A binder to this site on barrier-to-autointegration factor 1 has to cover exposed hydrophobic side chains, including Phe72 and Leu76, while accommodating the acidic Glu57, Asp58, Asp77 and Asp80 on the same helical surface. Mutants of an antibody Fv were compared at this site, each against the baseline, meaning the best design up to that point. All structures and binding effects described here were predicted by computation, and none was measured.

Target sequence: MSGMSEKFKNFVAESMGDKDATELPGIGSMLAERLTEAGFEKAYHVLGQFLVFGKDEDLFVMWLTESFQASFGQALDCYDCLYRWCDLFL

Starting Fv: VH: QITLKESGPTLVKPTQTLTLTCTVSGFSLADRGVNWIRQPPGKALEWLGVILTTSGTYYNAAFMSRLTITKDNSKNQVVLTMNNMDPVDTATYYCARFFYYDDSVRLDYWGQGTLVTVSS VL: DIQMTQSPSSLSASVGDRVTITCKASQDISDAVAWYQQKPGKAPKLLIYDASKLQTGVPDRFSGSGYGTDFTFTISSLQPEDIATYFCQQDLLKPFTFGQGTKLEIK

Backbone model:
Amino acid sequence: MSGMSEKFKNFVAESMGDKDATELPGIGSMLAERLTEAGFEKAYHVLGQFLVFGKDEDLFVMWLTESFQASFGQALDCYDCLYRWCDLFL
Amino acid sequence: QITLKESGPTLVKPTQTLTLTCTVSGFSLADRGVNWIRQPPGKALEWLGVILTTSGTYYNAAFMSRLTITKDNSKNQVVLTMNNMDPVDTATYYCARFFYYDDSVRLDYWGQGTLVTVSS
Amino acid sequence: DIQMTQSPSSLSASVGDRVTITCKASQDISDAVAWYQQKPGKAPKLLIYDASKLQTGVPDRFSGSGYGTDFTFTISSLQPEDIATYFCQQDLLKPFTFGQGTKLEIK
């Protein structure tokens, strides 16, 4: 598991609870601010949209990059984390 | 030690299909994606596409109609297939590891590249 | 697609000189820039990522700065082994795009 971030490992290690969106890998303070302005303050809000897309990678990545100015890599990091979290907990 | 190595034919005729294999070592394809990039002689690098840990793929729209990237995690291999080759596709083809964790993106390790010449 | 415009296209400098190369993005890409060194016949080698972060094993005479659209790559004291072509790359959005390169020569 070389190169997996501490943020990623911490997020997938437990249930999501009431964590802020900033706790998701790829979501830093600036992206989280833009997400909050659109109503996506919590990690579970972002999970909600991920599930609405049916876990479709291209739709989720496009949503973050085009609507919130996430980088391609930030969107992929977040997607991978949510996919893994869902695999472990859902 | 992380390595990537491209292998495949060095000469291809116009209209033929190019197949290149990237063999990786020192990391798992379950943990990292791999990009394909090419460099025509004397010109800028062109990103072709990436295959992710999930086997999801993203392609440069300029090549999307004739480009396929696949992988086999158990063999540590990523395969580029490019249909309908043309002399303008003559280039050195590289594979490179995709890092996108820690709010950071980079192509951190590259293979040495393989020159593919497309000519009659 | 995001265009990366790099200048100068070529540059000649003496050993010990400070060398500066610039790259301009066609849109705001925050810090999503990498810089590569490519010696003749070799693969690009990553030097700088996230505009200013030094890749492991890269000498600290290499540095980068910038945010938004304007980015700078600097060699603080040019060494003979630094003869290469240098490229910027944006990694904000697909397709990833590269500058045309700057050929660096020693006088």
């Amino acid at each position: 598991m070389s190169g997996m971030s501490e943020k990623f490992k911490n997020f997938v290690a437990e249930s999501m609870g009431d964590k802020d969106a900033t706790e998701l890998p790829g979501i830093g303070s600036m992206l989280a601010e833009r997400l909050t302005e659109a109503g996506f303050e919590k990690a579970y809000h972002v999970l909600g949209q991920f599930l609405v897309f049916g876990k479709d990678e291209d739709l989720f990545v496009m949503w973050l990059t085009e609507s919130f100015q996430a980088s391609f890599g930030q969107a992929l990091d977040c997607y991978d984390c949510l996919y893994r979290w869902c695999d472990l907990f859902l | 030690q992380i390595t990537l190595k491209e292998s495949g034919p060095t000469l291809v005729k116009p209209t033929q299909t190019l197949t290149l294999t990237c063999t990786v070592s020192g990391f798992s394809l379950a943990d990292r994606g791999v990009n394909w990039i090419r460099q025509p002689p004397g010109k800028a690098l062109e990103w072709l596409g990436v295959i992710l840990t999930t086997s999801g793929t993203y392609y440069n729209a300029a090549f999307m109609s004739r480009l396929t990237i696949t992988k086999d995690n158990s063999k540590n291999q990523v395969v580029l297939t490019m249909n309908n080759m043309d002399p303008v596709d003559t280039a050195t083809y590289y594979c490179a590891r995709f890092f996108y964790y820690d709010d950071s993106v980079r192509l951190d390790y590259w293979g040495q590249g393989t020159l593919v010449t497309v000519s009659s | 697609d995001i265009q990366m415009t790099q200048s100068p296209s070529s540059l000649s400098a003496s050993v010990g000189d400070r060398v500066t190369i610039t790259c301009k993005a066609s849109q705001d890409i925050s810090d999503a820039v990498a810089w590569y060194q490519q010696k003749p016949g070799k693969a690009p080698k990553l030097l700088i990522y996230d505009a200013s972060k030094l890749q492991t094993g890269v000498p600290d005479r290499f540095s980068g700065s910038g945010y938004g659209t304007d980015f700078t790559f600097t060699i603080s004291s040019l060494q003979p082994e630094d003869i290469a072509t240098y490229f910027c790359q944006q990694d904000l959005l697909k397709p990833f795009t590269f500058g045309q390169g700057t050929k660096l020569e020693i006088k």

Residues were numbered sequentially along each chain, without an antibody numbering scheme.

Heavy-chain D103K reversed the charge of a CDR-H3 aspartate that hydrogen-bonded to the backbone of target Gly26 and lay near target Asp77. The mutant came out behind in the prediction. Its pose was too uncertain to show why relieving an apparent charge repulsion did not help.

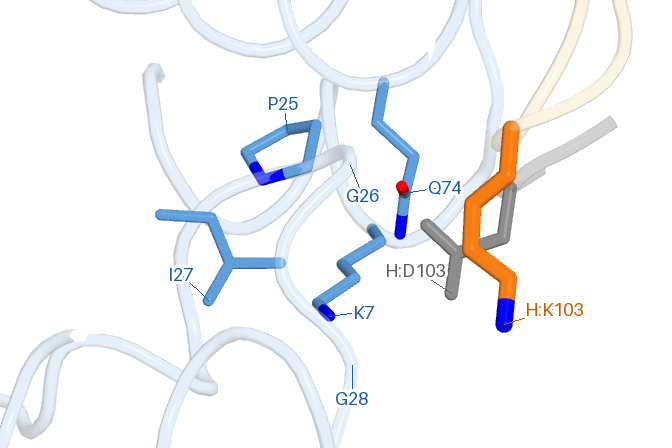
Heavy-chain D103K, with the old side chain in gray, the new one in orange, and target residues including Lys7, Gly26 and Gln74 in blue. Throughout, dashed lines are the polar contacts of just the one model drawn; a bond that most other predictions lack is treated as absent in the text.

Heavy-chain Y58L replaced a CDR-H2 tyrosine resting against target Asp58 and Phe72. The modelled interface improved greatly, and this mutant became the baseline. Leucine kept both contacts and added target Glu57, while heavy-chain Leu52 and Thr54 reached target Tyr79. The smaller side chain may have let the loop settle closer.

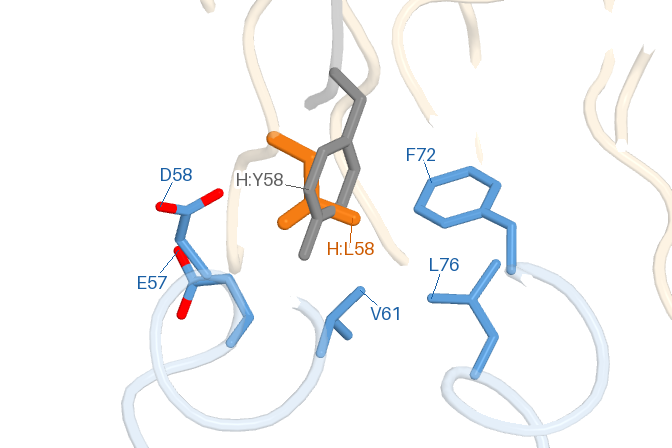
Heavy-chain Y58L beside target Glu57, Asp58 and Phe72.

In the same loop, heavy-chain T54Q changed a threonine that hydrogen-bonded to target Tyr79 and touched Tyr83. The predicted effect was neutral, and the baseline stood. Glutamine bonded to target Tyr83 and, through its backbone, to Glu57. Neighboring residues both gained and lost contacts with Glu57, suggesting an even trade.

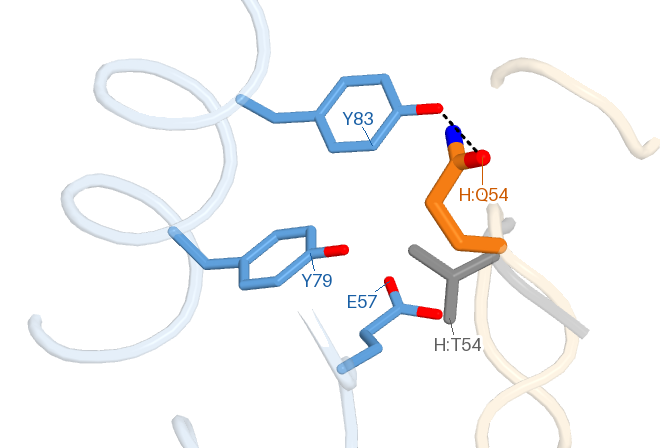
Heavy-chain T54Q near target Glu57, Tyr79 and Tyr83, with the old binder overlaid on the new pose.

Heavy-chain R32V and T57R were combined with light-chain L93W. Arg32 in CDR-H1 had contacted target Met1 and Ser2, the Thr57 backbone had bonded to target Glu57, and Leu93 in CDR-L3 had touched target Thr65. This mutant was expected to be a much weaker binder. Arg57 kept the backbone bond and Trp93 added target Glu66, but Val32 made no lasting contact, and heavy-chain Tyr100 lost its hydrogen bond to target Asp80. Those polar losses may have contributed, although no single substitution could be blamed.

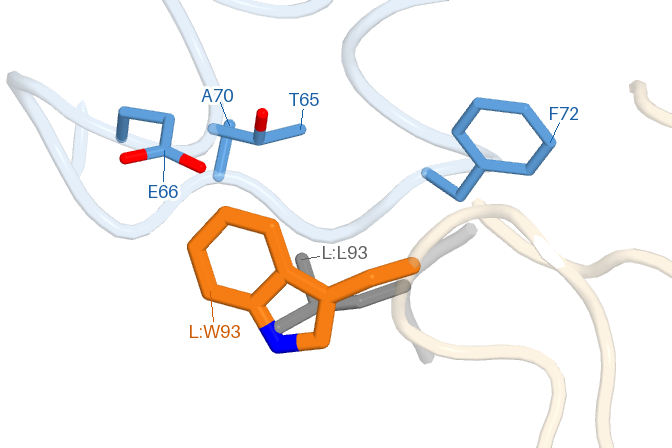
Light-chain L93W with target Thr65, Glu66 and Phe72.

Heavy-chain R32Y accompanied light-chain L92Y and K94T. Arg32 had bonded to the backbone of target Met1. In CDR-L3, Leu92 had touched target Ser71 and shared a backbone hydrogen bond with Phe72, while Lys94 had formed a salt bridge with target Asp58 and touched Met62 and Phe72. The predicted effect was strongly negative. No reliable pose emerged, so the cause remained open.

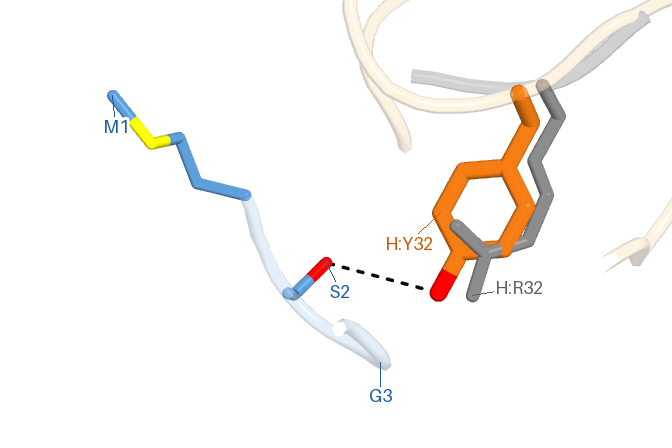
Heavy-chain R32Y beside target Met1, Ser2 and Gly3.

Heavy-chain D31Y, Y101H and V105T replaced, respectively, an aspartate bonded through its backbone to target Ser2, a tyrosine lying along target Gly3 to Ser5, and a valine grazing target Gly73. The modelled interface deteriorated. His101 preserved the tyrosine's contacts and Thr105 stayed peripheral, but Tyr31 disengaged and heavy-chain Arg32 no longer rested on Ser2. A looser hold on the target's N-terminus was a plausible cause.

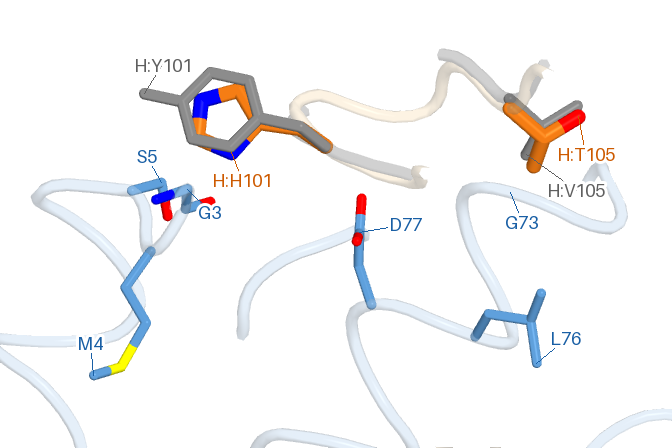
Heavy-chain Y101H and V105T with target Gly3, Met4, Ser5, Gly73 and Leu76.

Heavy-chain R32H and T54Q were joined by light-chain K94V. Arg32 had engaged target Met1 and Ser2, Thr54 target Tyr79 and Tyr83, and Lys94 target Asp58, Met62 and Phe72. The mutant came out ahead in the prediction, and all three substitutions entered the baseline. His32 hydrogen-bonded to Ser2, Gln54 again bonded to target Glu57 and Tyr83, and Val94 kept the Phe72 contact without the salt bridge. Because T54Q alone had been neutral, the gain probably involved one or both of the other changes.

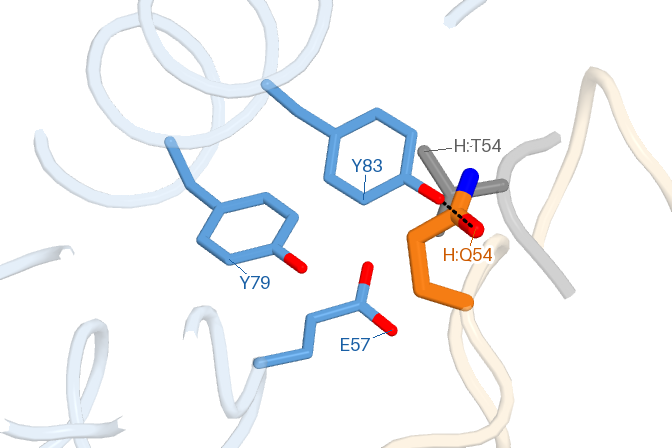
Heavy-chain T54Q among target Glu57, Tyr79 and Tyr83.

Heavy-chain D31P, T57E and F98Y altered an aspartate sharing a backbone bond with target Met1, a threonine brushing target Asp58, and a CDR-H3 phenylalanine against target Phe72 and Leu76. The modelled interface deteriorated sharply. Pro31 lost the backbone bond, Glu57 brought a like charge near Asp58, and Tyr98 retained only Leu76. Light-chain Leu92 also lost its bond to Phe72, so the damage may have had several sources.

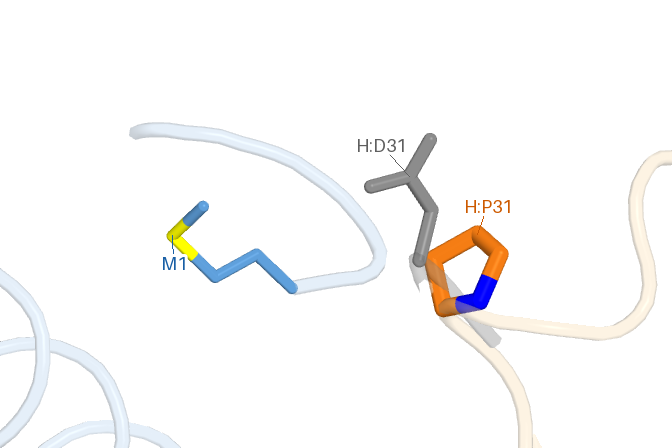
Heavy-chain D31P next to target Met1.

Heavy-chain H32L and Y100I were made with light-chain F96V. His32 had bonded to target Ser2, Tyr100 had touched target Leu76 and bonded to Asp80, and Phe96 had leaned on target Phe72. The result was expected to be a weaker binder. Leu32 and Ile100 stayed in contact but could not form side-chain hydrogen bonds, and Val96 had no steady partner. Any of these losses could have mattered.

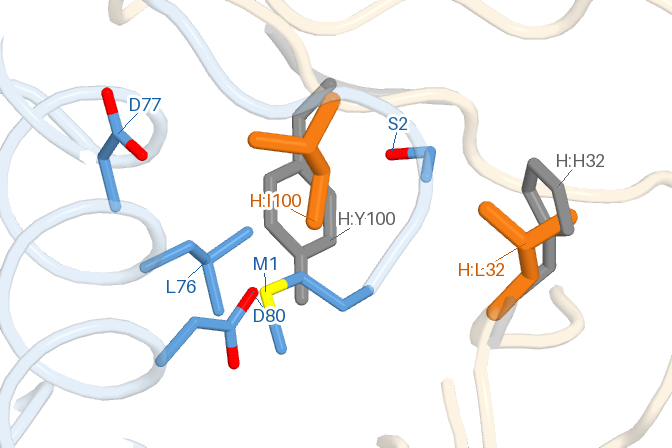
Heavy-chain Y100I and H32L with target Ser2, Leu76 and Asp80.

Heavy-chain F98L changed only the phenylalanine that contacted target Phe72 and Leu76. The predicted effect was positive, and the substitution joined the baseline. Leucine touched just Phe72, so the contacts did not explain the gain, though a smaller hydrophobic group may have fitted more easily.

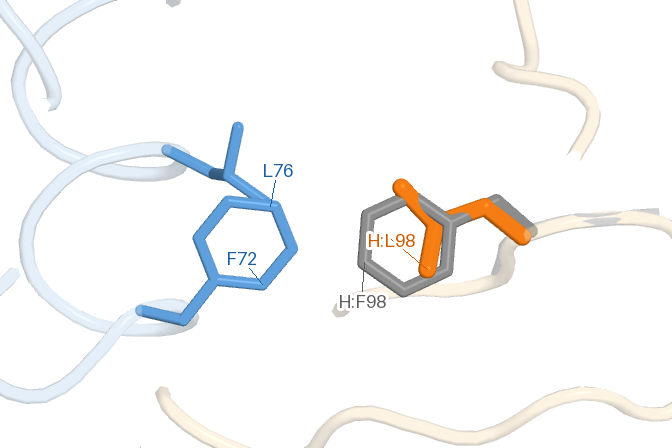
Heavy-chain F98L beside target Phe72 and Leu76.

Heavy-chain L58Y, Y100L and Y101I replaced a leucine against target Asp58, Met62 and Phe72, a tyrosine against target Leu76 and Asp80, and a tyrosine along target Gly3 to Ser5. This mutant fell behind in the prediction. Tyr58 and Leu100 made new hydrogen bonds involving backbone atoms, but Leu100 lost Asp80 and Ile101 lost target Met4. The result agreed with the earlier preference for leucine at position 58, without isolating it.

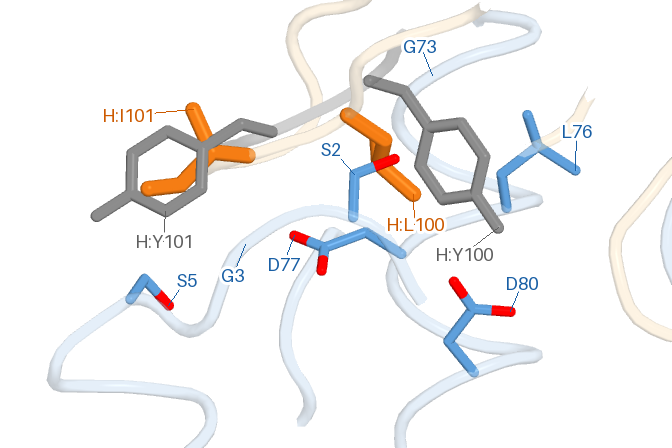
Heavy-chain Y100L and Y101I with target Gly3, Ser5, Leu76 and Asp80.

Light-chain F96I exchanged the ring resting on target Phe72 for a branched side chain. The modelled interface was about as good as before, and the baseline was retained. Isoleucine only grazed Phe72, but heavy-chain Val105 now reached that residue, perhaps compensating.

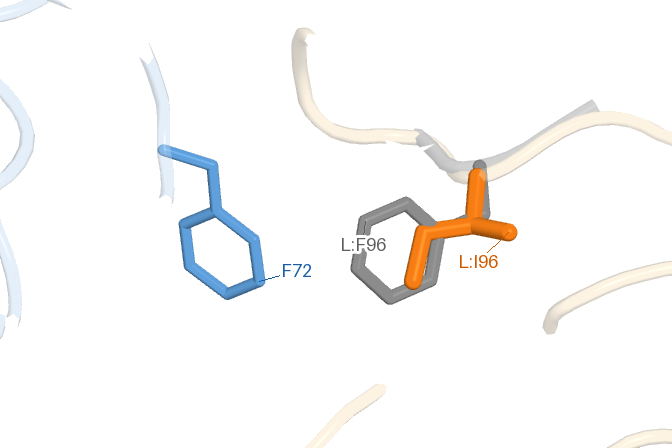
Light-chain F96I next to target Phe72.

Heavy-chain Q54H replaced the glutamine that touched target Glu57 and Tyr79 and hydrogen-bonded to Tyr83. The mutant came out level in the prediction and was not carried forward. Histidine kept the packing and the backbone bond to Glu57 but not the Tyr83 bond, which therefore seemed dispensable.

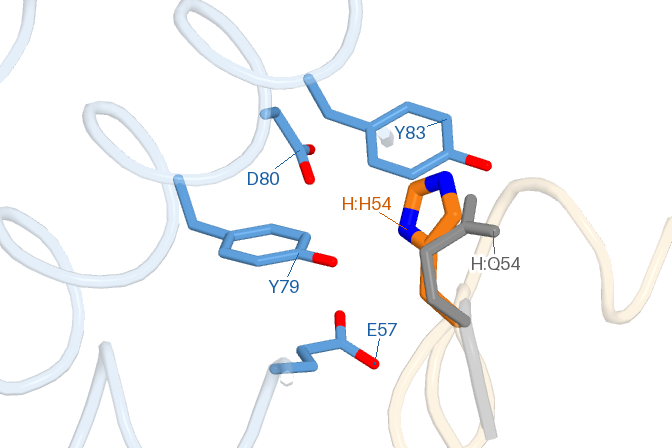
Heavy-chain Q54H among target Glu57, Tyr79 and Tyr83.

Heavy-chain G56A added a methyl group to a CDR-H2 glycine whose backbone bonded to target Glu57. The predicted effect was negative. Alanine touched target Glu57 and Asp58, but both it and heavy-chain Ser55 lacked the earlier backbone bonds. Glycine probably allowed a turn that pointed these backbone groups at the carboxylate.

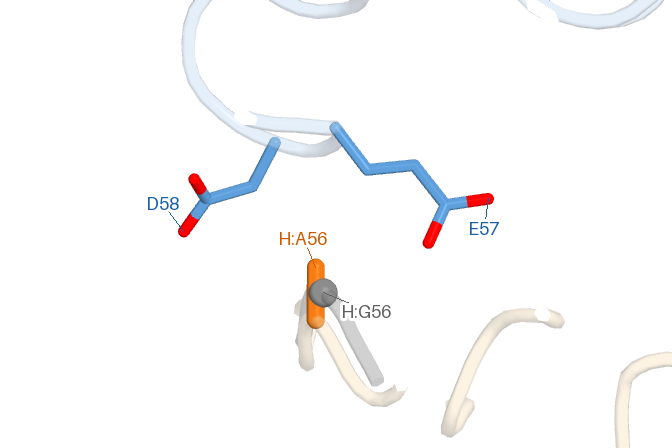
Heavy-chain G56A beside target Glu57 and Asp58.

Heavy-chain L52K put a positive charge in place of a CDR-H2 leucine lying against target Glu57 and Leu76. The mutant was expected to be a far weaker binder. Lysine formed a salt bridge with target Asp58 but left Leu76, and heavy-chain Leu98 lost target Phe72. The ion pair apparently did not repay the lost hydrophobic packing.

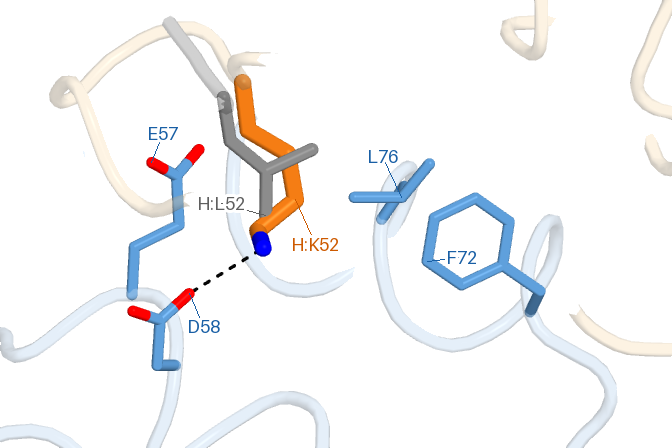
Heavy-chain L52K with target Glu57, Asp58, Phe72 and Leu76.

The best design overall carried heavy-chain R32H, T54Q, Y58L and F98L with light-chain K94V. It came out far ahead of the start in the prediction, with a confidently modelled interface.

Final Fv: VH: QITLKESGPTLVKPTQTLTLTCTVSGFSLADHGVNWIRQPPGKALEWLGVILTQSGTLYNAAFMSRLTITKDNSKNQVVLTMNNMDPVDTATYYCARLFYYDDSVRLDYWGQGTLVTVSS VL: DIQMTQSPSSLSASVGDRVTITCKASQDISDAVAWYQQKPGKAPKLLIYDASKLQTGVPDRFSGSGYGTDFTFTISSLQPEDIATYFCQQDLLVPFTFGQGTKLEIK

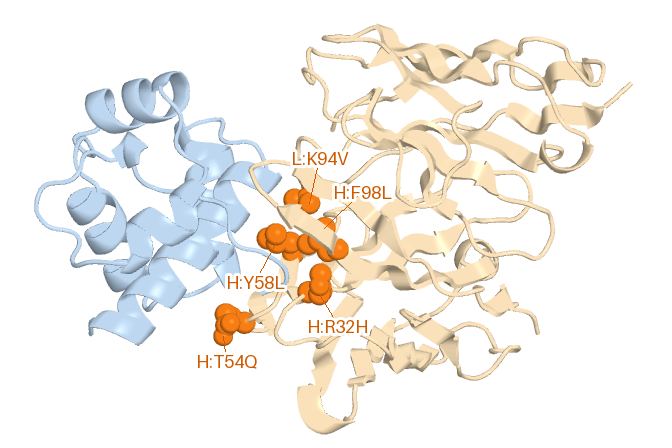
The final complex, with the target in pale blue, the binder in pale orange, and side chains differing from the start as orange spheres.

Overall, the predictions favored moderately sized hydrophobic side chains around target Phe72 and Leu76: leucine at heavy-chain positions 52, 58 and 98, supported by light-chain Leu92, Val94 and either phenylalanine or isoleucine at 96. Target Glu57 was well served by hydrogen bonds from the CDR-H2 backbone, with glycine at heavy-chain 56, while position 54 tolerated threonine, glutamine or histidine. Less directly, the combined mutants supported keeping heavy-chain Tyr100 against target Asp80, and heavy-chain Asp31, His32 and Tyr101 along the target's N-terminus. The predictions argued against the bulkier aromatics tried at heavy-chain 58 and 98, alanine at 56 and, despite the acidity of the site, lysine at 52 or 103.